User: The target is glutathione S-transferase TAU 25 from Malvaceae. What site does my 63-residue minibinder face?

Target: MEVWNHKSPLLPSDPYQRSQALFWGDYLDKKMYSCGKRIWVGKEDQEEAKEELMQILKTMEGELGDKLYFGGDSIGYVDVALVPFTSWFYTYETCGNFSIEADCPKLIAWAKRCKESESVSKALPDPLEIYGYLLQLKKRLGLN

Starting binder: NEFEEYRKELQRAIRELAENADKLSEEEFDKKLKSVFKEMAAFEAFMIIFEFIAEERKKERKQ

Computed backbone of the complex, before any changes:
Amino acid sequence: MEVWNHKSPLLPSDPYQRSQALFWGDYLDKKMYSCGKRIWVGKEDQEEAKEELMQILKTMEGELGDKLYFGGDSIGYVDVALVPFTSWFYTYETCGNFSIEADCPKLIAWAKRCKESESVSKALPDPLEIYGYLLQLKKRLGLN
Amino acid sequence: NEFEEYRKELQRAIRELAENADKLSEEEFDKKLKSVFKEMAAFEAFMIIFEFIAEERKKERKQ
């Protein structure tokens, strides 16, 4: 089954669909980086950051709804904007001692569907390499 | 600041890739996608490095 074909733009030309896709891309850009860092650094505000992350992911799971991808039947702009953060999920869960899948099972299934695309899987960093790099970075900076 | 501008450039790069995917060969698309994904993953680490540098500058000003 072909789940991704880039013969057409991934950002819709229809004004309402385009506006919605751009909104979600901006939402992720403004919210994901802020809470992610606070989780893996692990200071006093870690629990607040975990709650923020889960609220963001539950919101995105609601937007996904019953669709295979945020782009509908195929990977679109919002999928491309969100799927890179899934390479950090192992780091978040490990450093924060919690499970994303327990509360957001549809989003985890969505991430697995995206990674069936060779383009996506080849492009994404390895989650364990990210975690290993962050452990070394924390050690070099004197954090934990 | 410079990191917010870098984040905005990265967001623009994602949108441009998504908008123009049909104009790229599979090789060009995969290369650009990998570059963007790598930069997105790296940006989170950049934020903590910046904060560390800023704290070190505060210590130096006390001397």

Model: Its two helices lie against a mostly helical surface that mixes aromatic, aliphatic and charged side chains. All structures and binding effects discussed here are predicted, not measured.

User: What does A45->L do in binder helix 2?

Model: A45 only grazes target W40, W88, Y133, L134 and L137. The mutant is expected to bind about as well, so the starting design remains the incumbent, the best so far. Leucine settles against target W40, W88 and L137, but binder E44 loses its hydrogen bond to W40, perhaps cancelling the gain.

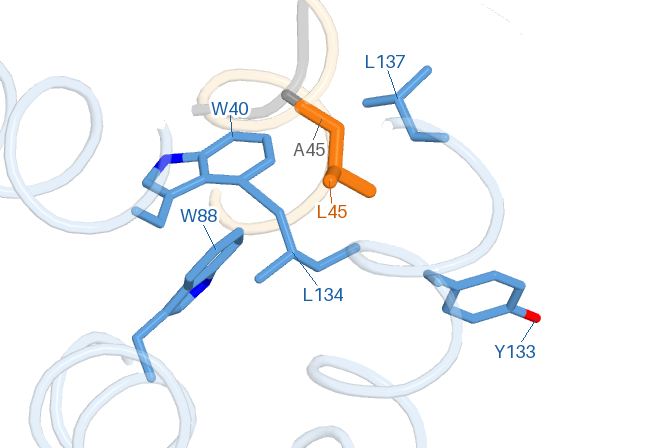
A45->L among target W40, W88 and L137, with the old side chain gray, the new one orange and target residues blue. Dashes in these pictures mark polar contacts in a single prediction; the text counts only contacts that most of the models share.

User: And L24->N, in the binder's loop?

Model: L24 just brushes target H6. Predicted binding is essentially unchanged, and the incumbent stays. Asparagine finds no lasting partner, and binder D22 loses its backbone hydrogen bond to H6, suggesting that this bond contributes little.

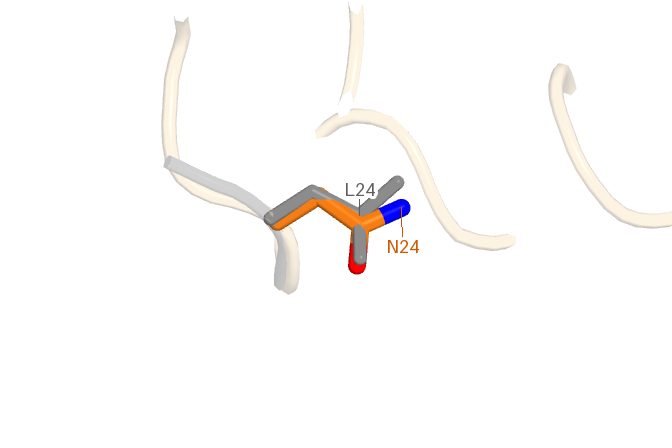
L24->N, with no target residue near enough to draw.

User: How about A18->Q, A21->Q, M47->Y and F52->W together?

Model: In helix 1, A18 nestles against target L10, L11 and Y77, bonding backbone to backbone with L10, while A21's backbone bonds to target H6. In helix 2, M47 touches target Y33 and K37, and F52 meets target L141. This mutant is expected to be a much weaker binder and is discarded. It has no reliable placement. Crowding is plausible, since every side chain grows, but no single mutation can be blamed.

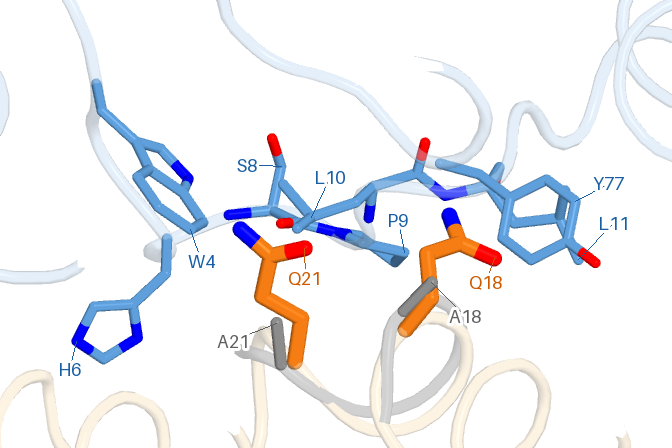
A18->Q and A21->Q overlaid on the incumbent's pose, near target H6, L10, L11 and Y77.

User: What about E26->A with E51->R?

Model: Both are in helix 2, where E26 touches target H6 and E51 forms a salt bridge with target K37. A far weaker binder is expected, so neither is kept. The bound arrangement is uncertain. Arginine could repel K37, though the two effects aren't separated.

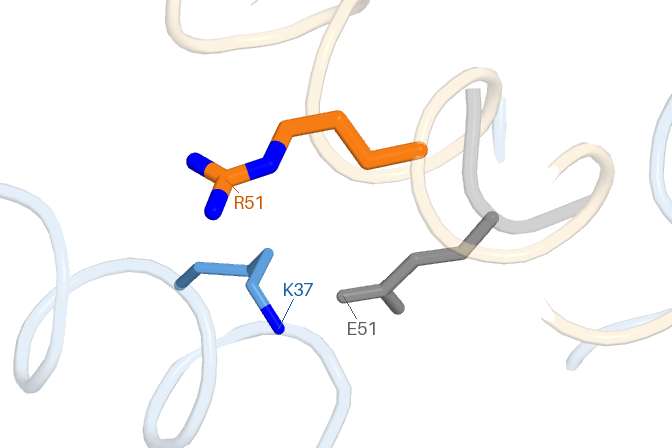
E51->R overlaid on the incumbent's pose, beside target K37.

User: What happens with L10->Y in helix 1?

Model: Binder L10 makes only glancing contact with target Y33. Tyrosine is expected to make a much weaker binder and is dropped. No dependable complex emerges, so contacts can't explain the loss.

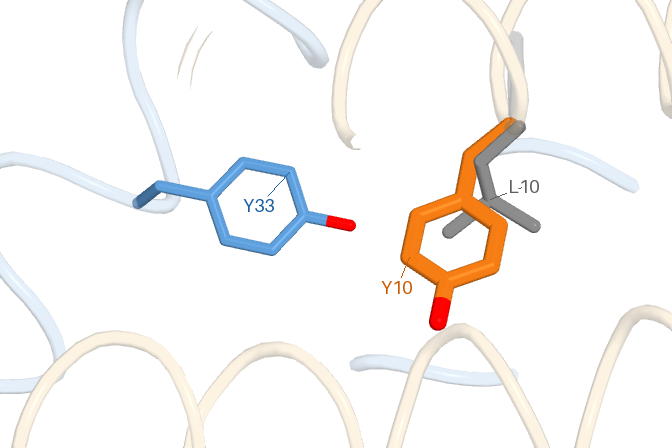
Binder L10->Y beside target Y33.

User: And Q11->F with A45->T?

Model: Q11, in helix 1, rests on target D29, while A45 skims the patch around target W88. The pair is expected to give a far weaker binder, leaving the incumbent in place. Its position on the target is unresolved. Threonine's branching may suit the helix poorly, but either mutation could be responsible.

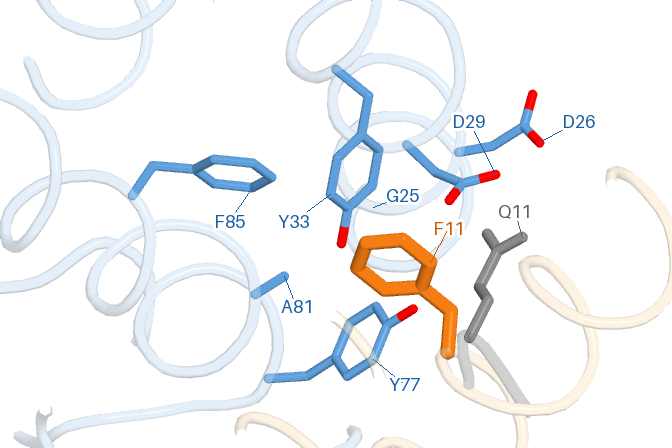
Q11->F overlaid on the incumbent's pose, near target D29, Y33 and Y77.

User: What does M40->L do in helix 2?

Model: M40 lies against target P84 and F85. The mutant is expected to be a weaker binder and isn't kept. Leucine holds P84 but loses F85, probably because its shorter, branched chain lacks the reach.

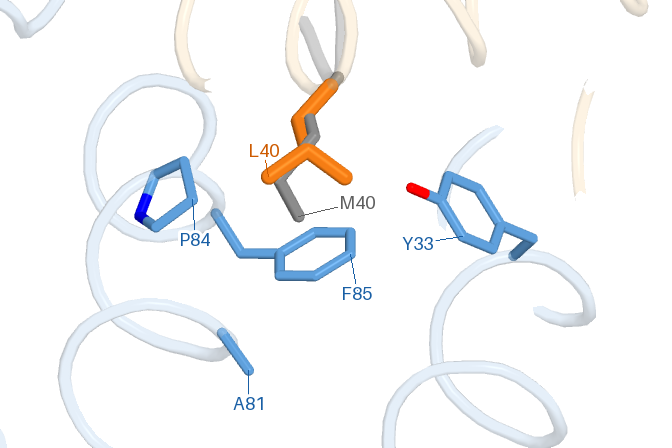
M40->L near target P84 and F85.

User: How does A18->H fare?

Model: A18 has that close fit against target L10, L11 and Y77. With histidine, a much weaker binder is expected, so alanine stays. No trustworthy pose is found. A bulky ring likely can't fit where the backbones meet, which would also suit the earlier result involving glutamine.

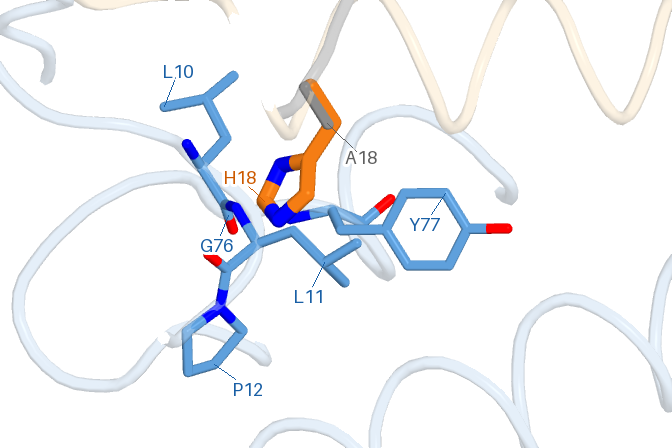
A18->H overlaid on the incumbent's pose, near target L10, L11 and Y77.

User: What about M40->R with A45->L?

Model: M40 covers target P84 and F85, and A45 scarcely reaches its hydrophobic neighbours. This mutant is expected to be a stronger binder and becomes the incumbent. Arginine keeps both of methionine's contacts, adding a salt bridge to target D29 and hydrogen bonds to target Y33 and the A81 backbone. L45 meets target W88, L134 and L137, while some binder contacts with target H6 and K7 disappear. Since A45->L alone was neutral, arginine's long stem and charged tip probably drive the gain, though the two may cooperate.

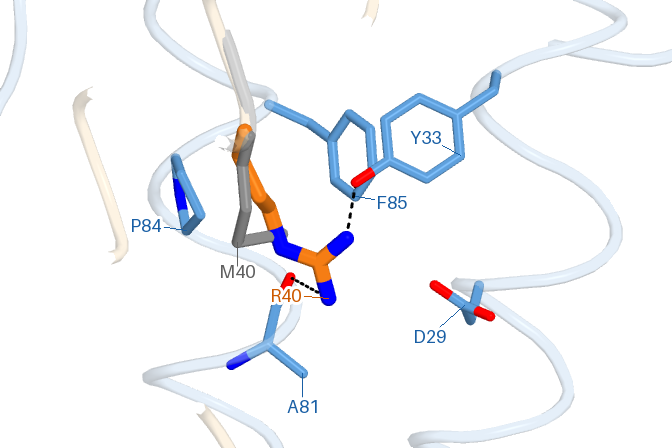
M40->R among target D29, Y33, A81, P84 and F85.

User: And K34->Q in helix 2?

Model: K34 leans on target A123. Glutamine is expected to yield a weaker binder, so lysine stays. The A123 contact survives, and binder D30 even gains a salt bridge to target K122, leaving the decline unexplained.

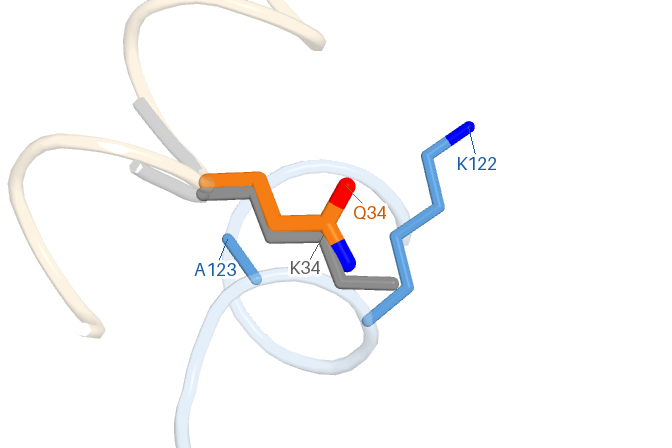
K34->Q beside target K122 and A123.

User: What comes of I48->V, further along that helix?

Model: I48 touches target W40, L137 and L143. A stronger binder is expected, making this the incumbent. Valine sits against target K37 and W40, and binder E51 gains contact with K37. The smaller side chain may let the helix settle more comfortably.

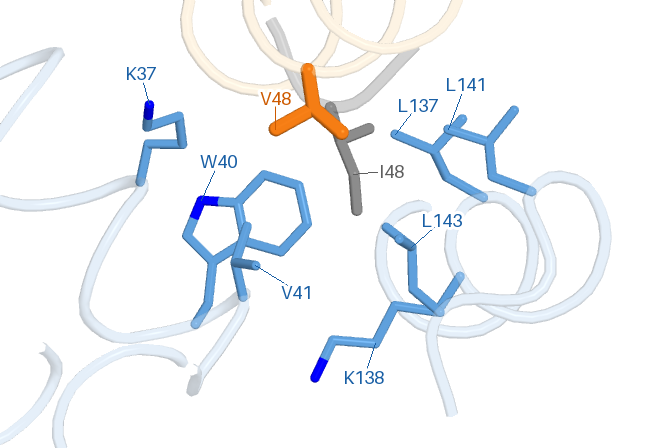
I48->V near target K37, W40, L137 and L143.

User: How about I14->Y with E44->G?

Model: I14, in helix 1, touches target Y77. E44, in helix 2, lies against target Y33, G36 and W88 and hydrogen-bonds to target W40, Y92 and the K37 backbone. The mutant is expected to be a much weaker binder and is set aside. Y14 adds bonds to the backbones of target Y77 and A81, but glycine forfeits E44's network, the likelier cause. Binder R7 also loses its salt bridge, and binder A18 its backbone bond.

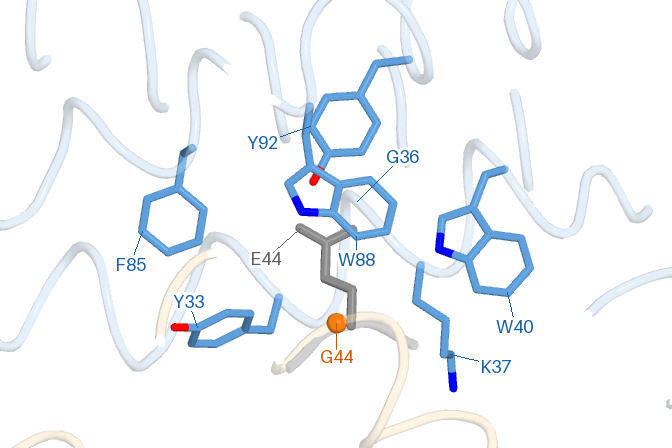
E44->G among target K37, W40, W88 and Y92.

User: What do E19->D, K38->R, F43->G and F52->H do together?

Model: E19, in helix 1, touches target L11 and pairs with target R18. In helix 2, K38 grazes target P125, F43 meets target Y33, and F52 rests on target L141. The combination is expected to be a stronger binder, and all four enter the incumbent. D19 keeps the salt bridge, H52 keeps L141, and R38 presses on P125 while bonding to the target's A123 backbone. G43 largely leaves Y33, which binder F3 now touches. Arginine's new bond may help, but its share isn't isolated.

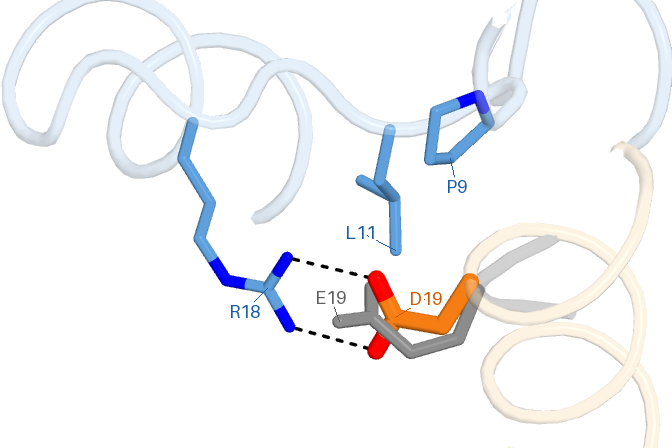
E19->D near target P9, L11 and R18.

User: And E44->Y?

Model: E44 still bonds to target W40, Y92 and the K37 backbone. This one is expected to be a weaker binder, so glutamate stays. Tyrosine packs more widely and bonds to target Y92 and the M32 backbone, but the W40 and K37 bonds vanish, as does binder R40's bond to target Y33. Extra packing apparently can't replace that polar network.

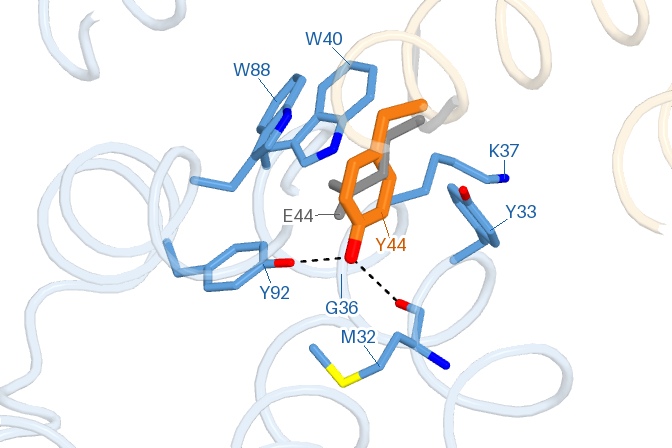
E44->Y among target M32, K37, W40 and Y92.

User: What does Q11->Y do?

Model: Q11 sits against target D29. Expected binding hardly moves, and the incumbent stands. Tyrosine keeps that contact, so a ring seems tolerable here, and bulk alone is unlikely to explain the earlier mutant containing Q11->F.

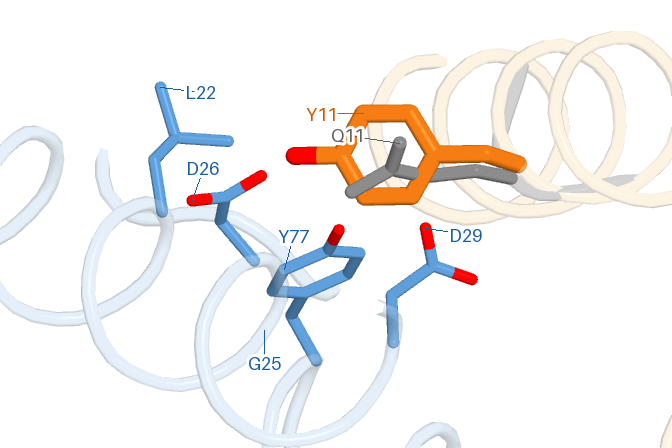
Q11->Y near target D26, D29 and Y77.

User: How about I14->Y with F37->L?

Model: I14 touches target Y77, while F37, in helix 2, sits among target V80, V83, P84, V120, A123 and L124. The mutant is expected to be a comparable binder and isn't adopted. Y14 adds target V80, A81 and a bond to Y77's backbone, whereas L37 loses V83 and binder A18 loses its backbone bond. These may balance, which also points to glycine as the main problem in the earlier I14->Y pair.

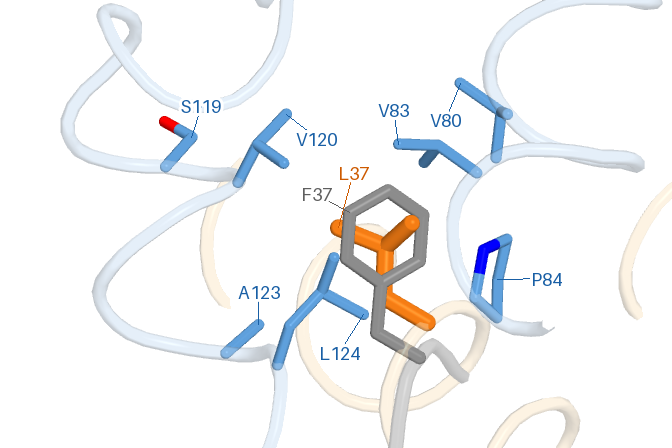
F37->L among target V80, V83, P84 and L124.

User: Which design comes out best?

Model: The incumbent carrying E19->D, K38->R, M40->R, F43->G, A45->L, I48->V and F52->H. It is expected to be a much stronger binder than the start, with a confidently modelled interface.

Final binder: NEFEEYRKELQRAIRELADNADKLSEEEFDKKLKSVFRERAAGELFMVIFEHIAEERKKERKQ

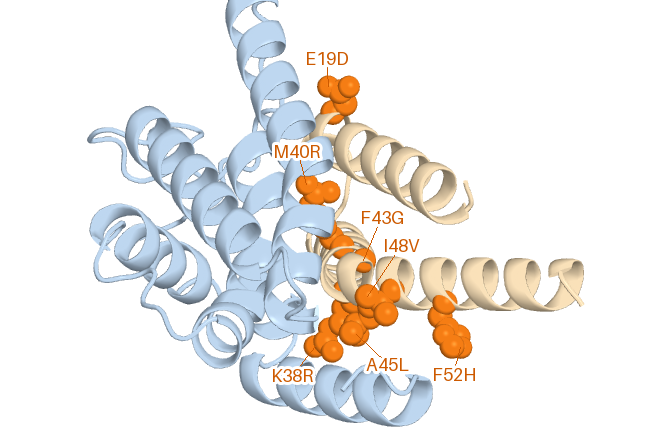
The final complex, with the target pale blue, the binder pale orange and mutated side chains as orange spheres.

User: So what does this target want from a binder?

Model: The predictions favor polar anchors amid hydrophobic packing. On binder helix 2, that means arginine at 40, reaching across target P84 and F85 to D29, and glutamate at 44, bonding to target W40 and Y92. Around them, they favor a hydrophobic residue at 37, valine over isoleucine at 48, and lysine over glutamine at 34. Leucine at 45 and arginine at 38 fit, though they feature in gains only alongside other mutations.

On helix 1, the models favor a small alanine at 18. Acids at binder positions 19 and 51 complement target R18 and K37. The changes to avoid are enlarging binder residue 18, putting tyrosine at 10 or leucine at 40, replacing E44, and possibly reversing the charge at 51. More contact alone doesn't ensure stronger predicted binding.